Scientist: The target is the bacterial ribonuclease VapC: MSRAVLDASALLALLNQEVGAEKVAPFLADAAISTVNLAEVVTRLALAGMPESAIREVLNVLPLETVLFDVEQSIEVGLLAPATRPSGLSLGDRVCLVLARRLDATAVTADQAWADIDAGVSVKLIR

The starting binder is a nanobody: DVQLQASGGGSVQAGGSLRLSCVASQNIDARLILGWYRQVPGSQRERVALIYVVIIDYAGSVEGRFTISRDNAKNSIYLQMNNLKPEDSAVYYCRARRFSEYWGQGTQVTVSS

Predicted complex (target, then binder):
Amino acid sequence: MSRAVLDASALLALLNQEVGAEKVAPFLADAAISTVNLAEVVTRLALAGMPESAIREVLNVLPLETVLFDVEQSIEVGLLAPATRPSGLSLGDRVCLVLARRLDATAVTADQAWADIDAGVSVKLIR
Amino acid sequence: DVQLQASGGGSVQAGGSLRLSCVASQNIDARLILGWYRQVPGSQRERVALIYVVIIDYAGSVEGRFTISRDNAKNSIYLQMNNLKPEDSAVYYCRARRFSEYWGQGTQVTVSS
């Protein structure tokens, strides 16, 4: 029901049927992902040995809105670093949070480190 | 390797129904993209329906008339085809894909007007 932005860990949990996959599924009706986080997903699938044609088919089937990462998002991601530094969030994690903030959406992740984030974004932990 | 065995085809009059079955030789896990395709002689094989995780997608020409489903306990996928039309006549193939792609041998569906 609510709009969501998925980080790479959440989408991978769904695709690999990891613990928490069932909590990701309800968000797919209105979900977005940054092209940066999508690149992280593709990286993990490729390292697992999935050929390009299979990766493209998986991405083509998913009803996700892919959002291009631009200069303004780059600045917002950098400016988010002080608030997220104590939690150790990566560049990709901040990309997801910035997009969720811009879309007034819930950020969905498997990373427990997001539990204490004070970044003005609702966070859903899937495990 | 996964072997797929499709069945359930046959001849029906327009407006009729058929249910196709596809049984896999090994466990169908949820990470596979499963689907039904069809082919008319002289044409390319076209996707009819697929199921992947919780996502189900249909070709526009069959949406609302066809239903794909799966039964993991029986290693099977199904295609319920209702309100059949002559243009649905084709050989229907089931398919499974994760890293590799596996096809069934096909089952003929013939719809007479």

Where do they meet?

Colleague: On a largely helical surface. The nanobody's CDR2 covers a hydrophobic patch including target L14, L15, V58 and V61. CDR1 reaches target N16 and Q17, while CDR3 runs from target A48 to E57. Numbering is sequential along each chain, not an antibody scheme. All structures and binding effects here are computed rather than measured.

Scientist: Binder R97, in CDR3, touches target A54, hydrogen-bonds to S53 and forms a salt bridge with E57. What does R97L do?

Colleague: The predicted effect is neutral, so the starting design remains the current lead. Leucine keeps only target A54, but binder L50 gains contact with target E57, which may compensate.

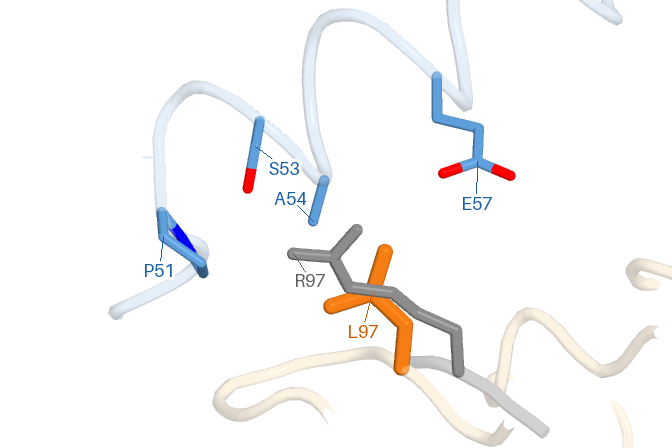
R97L near target S53, A54 and E57, with the old side chain gray, the new one orange and target residues blue. Throughout, dashed lines are the polar contacts of just the one model drawn; the discussion ignores those that don't recur across predictions.

Scientist: Binder L50, in CDR2, rests against target V61. How about L50S?

Colleague: It is a much poorer predicted binder. Serine makes no lasting contact, and binder I55 also loses target V61. A small polar side chain probably leaves that valine uncovered.

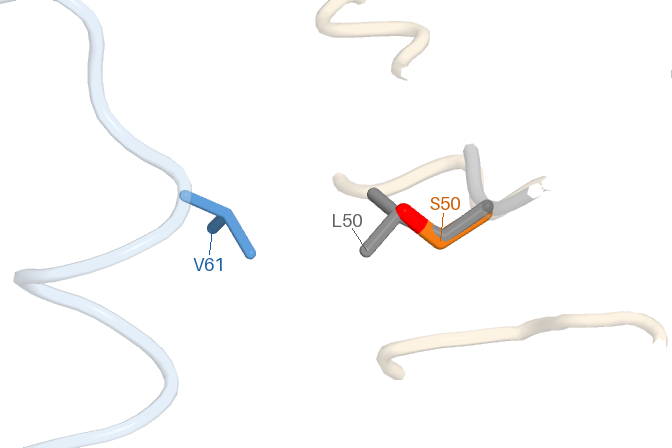
L50S beside target V61.

Scientist: And L50I with R97G, changing the residues at target V61 and at S53, A54 and E57?

Colleague: That mutant underperforms badly in silico. Isoleucine touches target V61 and E57, while glycine holds nothing. Glycine may loosen CDR3, but neither substitution is isolated.

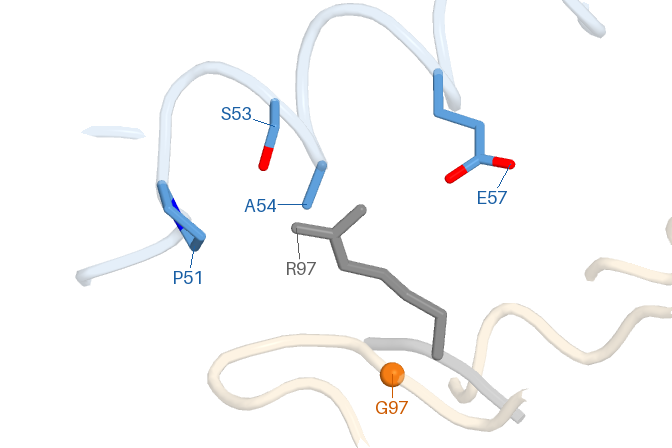
R97G near target S53, A54 and E57.

Scientist: Binder R31 touches target N16 and Q17, and binder Y52 lies against target L15, V58 and V61. What about R31F with Y52L?

Colleague: The predicted effect is negative. F31 finds no stable partner, and L52 trades target L15 for L62. Neighboring CDR2 contacts also disappear, so either substitution could be responsible.

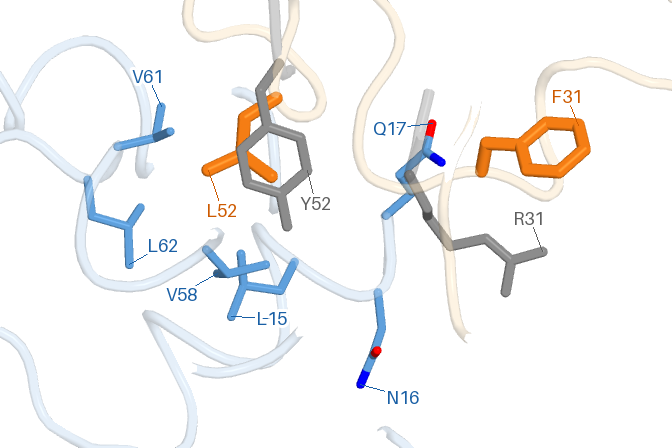
Y52L and R31F with target L15, N16, Q17, V58 and V61.

Scientist: In CDR3, R95 pairs with target E57 and R98 leans on target M50. What happens with R95G plus R98L?

Colleague: Predicted binding is far poorer, and no reliable pose emerges. Removing positive charge near E57 may contribute, though the two effects can't be separated.

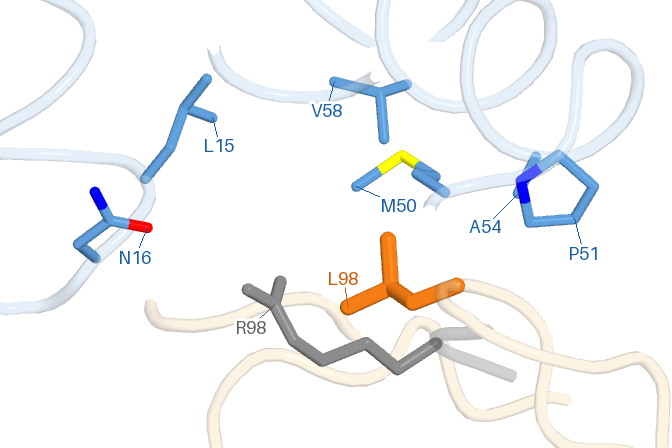
R98L near target L15, N16 and M50.

Scientist: What does Y52E do, replacing the ring against target L15, V58 and V61?

Colleague: It underperforms severely in silico, with no trustworthy placement. Burying a carboxylate among hydrophobic side chains is probably too costly.

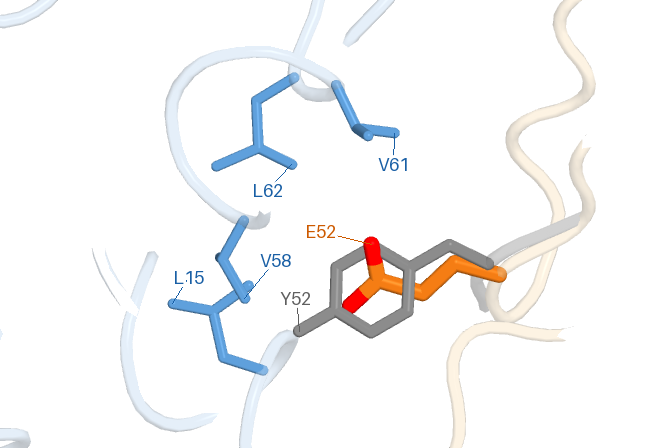
Y52E laid onto the earlier design's pose, with target L15, V58 and V61.

Scientist: And L50E with Y52R, where both original residues touch target V61?

Colleague: The predicted effect is strongly negative, and the pose is again uncertain. This patch seems to reject charged side chains, even an oppositely charged pair.

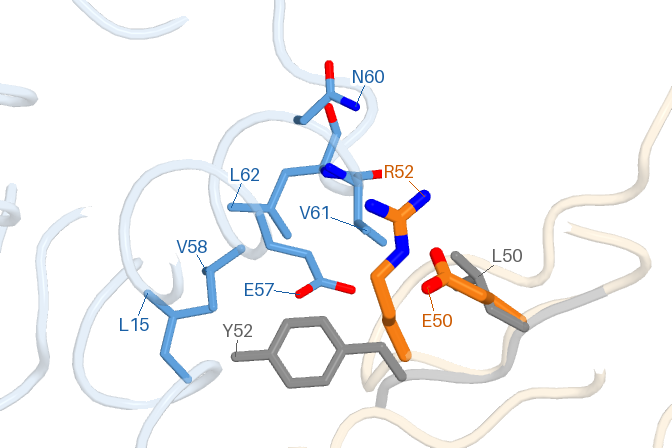
Y52R and L50E laid onto the earlier design's pose, with target L15, V58 and V61.

Scientist: How does R97I fare in place of the arginine at target S53, A54 and E57?

Colleague: It is a poorer predicted binder. Isoleucine keeps only target A54, just as leucine does, so its own contacts don't explain the difference. Branching close to the backbone might suit the loop less.

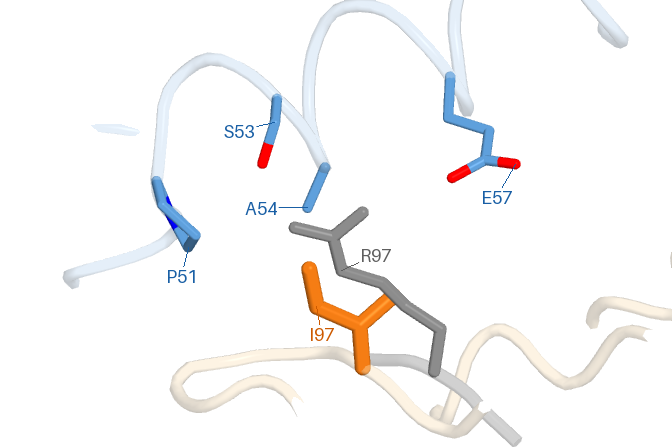
R97I near target S53, A54 and E57.

Scientist: What about Y52F, which removes the hydroxyl from the ring at target L15, V58 and V61?

Colleague: This mutant outperforms the starting design in silico and becomes the current lead. Phenylalanine keeps those contacts, and binder R98 gains a hydrogen bond to the target's L15 backbone. The ring likely fills the patch without the cost of burying a hydroxyl.

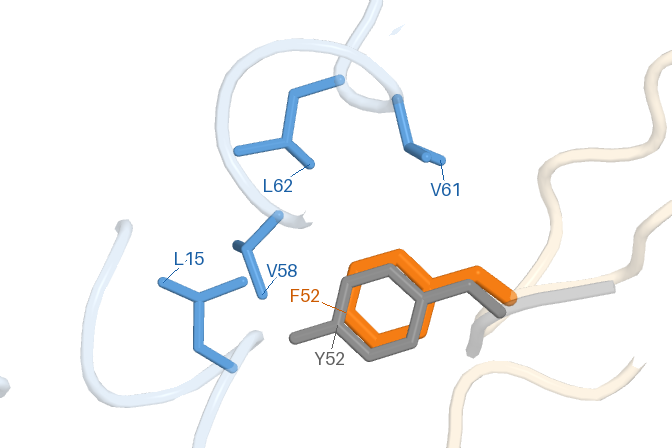
Y52F among target L15, V58, V61 and L62.

Scientist: With F52 in place, what does R97F do where arginine meets target S53, A54 and E57?

Colleague: The predicted effect is negative. The ring touches target A54 and E57 but offers neither the hydrogen bond nor the salt bridge. Since leucine is tolerated without them, shape probably matters too.

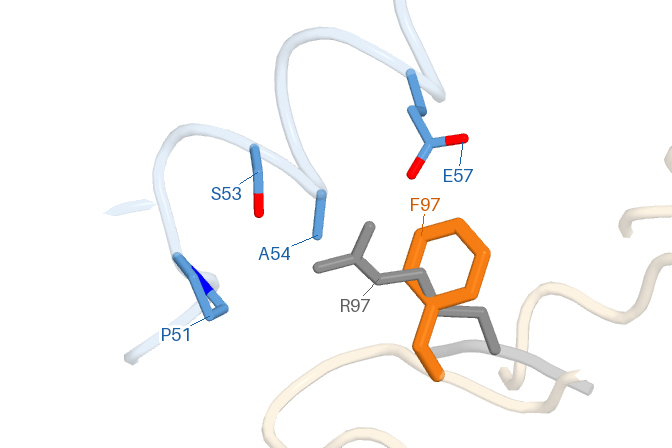
R97F near target S53, A54 and E57.

Scientist: Binder A30, in CDR1, touches target Q17, and binder V53 touches target L14. How do A30D and V53L do together?

Colleague: They give a better predicted binder, which becomes the current lead, with F52 retained. Both positions keep their partners. Leucine may cover L14 more fully, and aspartate may suit the polar Q17, but neither can be credited alone.

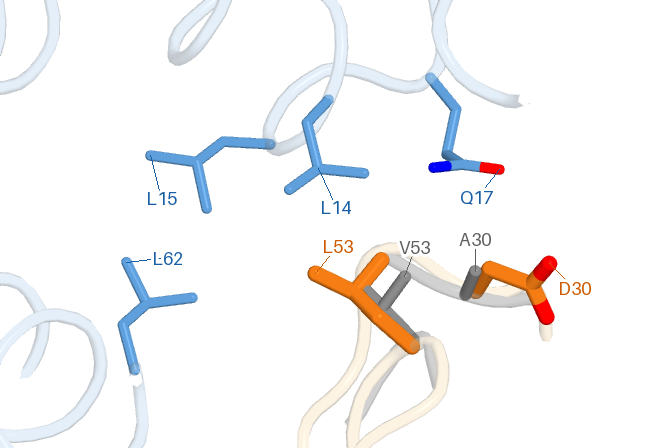
V53L and A30D near target L14 and Q17.

Scientist: Binder F52 now contacts target L15, V58, V61 and L62. What about F52L?

Colleague: It underperforms the current lead in silico. Leucine holds only target V61, and binder L50 loses that residue. Hydrophobicity alone seems insufficient without the ring's breadth.

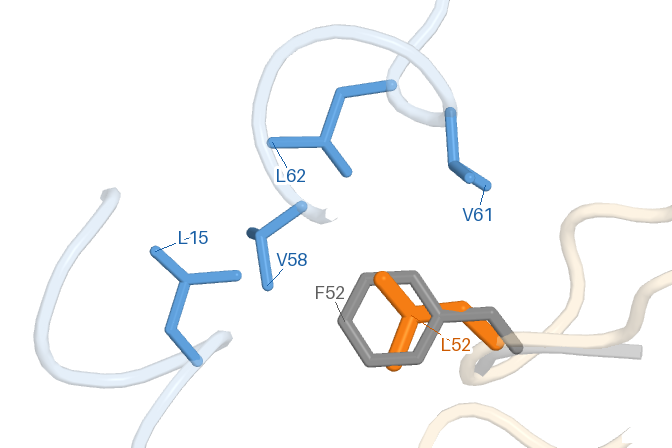
F52L among target L15, V58, V61 and L62.

Scientist: And R95N, at the salt bridge with target E57?

Colleague: The predicted effect is sharply negative. Asparagine makes no persistent contact, and although binder R47 picks up target E57, binder F52, R97 and F99 each lose an interaction. R95's reach and charge probably help position the whole interface.

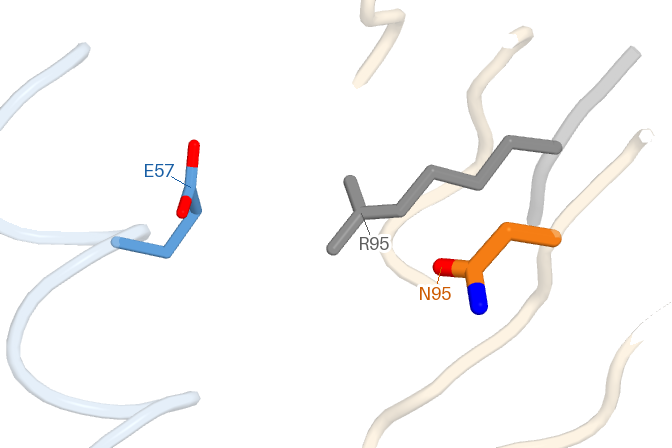
R95N beside target E57.

Scientist: What about D30Q, at target Q17, with R97M, at target S53, A54 and E57?

Colleague: That is a far poorer predicted binder. Q30 only grazes Q17, while M97 touches S53 and A54 without polar bonds. Binder R98 also loses its bond to the target backbone. The loss could stem from either loop.

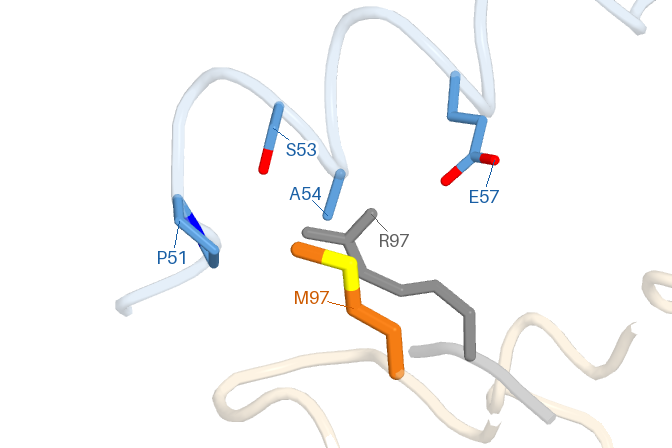
R97M near target S53, A54 and E57.

Scientist: Binder L53 sits on target L14. What does L53Y do?

Colleague: Predicted binding is essentially unchanged, and the current lead stays. Tyrosine keeps L14 and adds target Q17 and A25, but binder F52 loses target V58. There seems to be room for a ring, with no net gain.

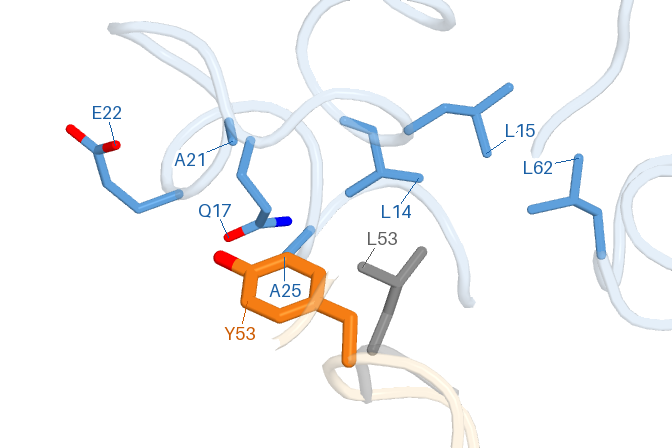
L53Y near target L14, Q17 and A25.

Scientist: Binder V54 touches target A25, and binder I55 touches target V61, L62 and P63. How about V54P with I55W?

Colleague: The pair underperforms heavily in silico. Proline loses A25, while tryptophan gives up V61 and spreads onto target L14, A25 and L28. Binder L50 and F52 also lose contacts, suggesting that proline's rigidity, tryptophan's bulk or both displace CDR2.

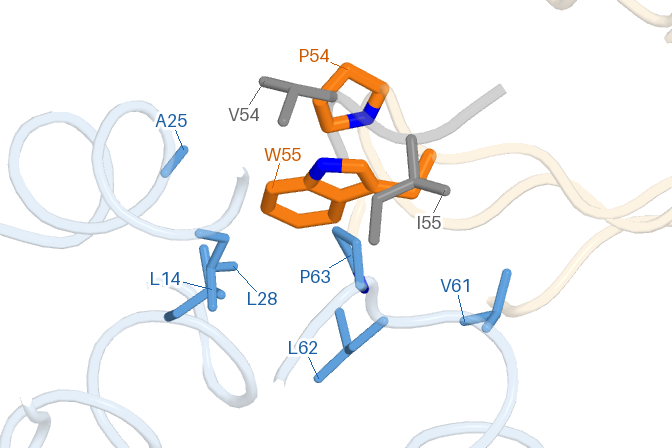
I55W and V54P with target L14, A25, L28, V61, L62 and P63.

Scientist: Binder F99, in CDR3, lies along target A48, G49, M50 and P51. What does F99V do?

Colleague: The predicted effect is strongly negative. Valine keeps only G49 and M50, and is probably too small to span that stretch.

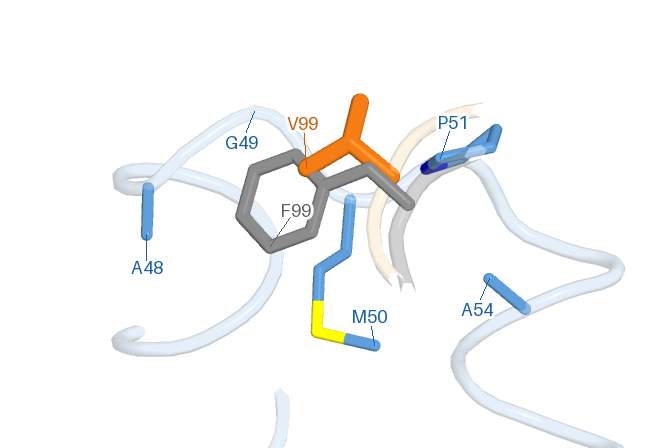
F99V near target A48, G49, M50 and P51.

Scientist: Which design is best overall?

Colleague: The one carrying A30D, Y52F and V53L, a better predicted binder than the start, with a confidently modelled interface: DVQLQASGGGSVQAGGSLRLSCVASQNIDDRLILGWYRQVPGSQRERVALIFLVIIDYAGSVEGRFTISRDNAKNSIYLQMNNLKPEDSAVYYCRARRFSEYWGQGTQVTVSS

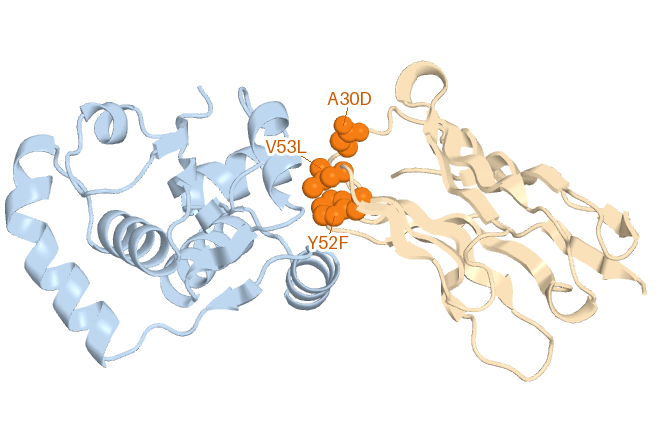
The final complex, with the target pale blue, the binder pale orange and side chains that differ from the start as orange spheres.

Scientist: So what does this target want from a binder?

Colleague: The predictions favor hydrophobic cover over target L15, V58, V61 and L62, with phenylalanine at binder position 52 and leucine at 50. In CDR3, they favor arginine at 95 to pair with target E57, and a broad ring at 99 along target A48 to P51.

Binder position 97 accepts arginine or leucine more readily than isoleucine or phenylalanine. Position 53 takes leucine or tyrosine, and D30 is favored only as a pair with L53.

The predictions argue against charge on the hydrophobic patch, smaller side chains at binder positions 50, 52, 95 and 99, and proline with tryptophan at 54 and 55. Extra contacts appear to offer little when they disturb that central packing.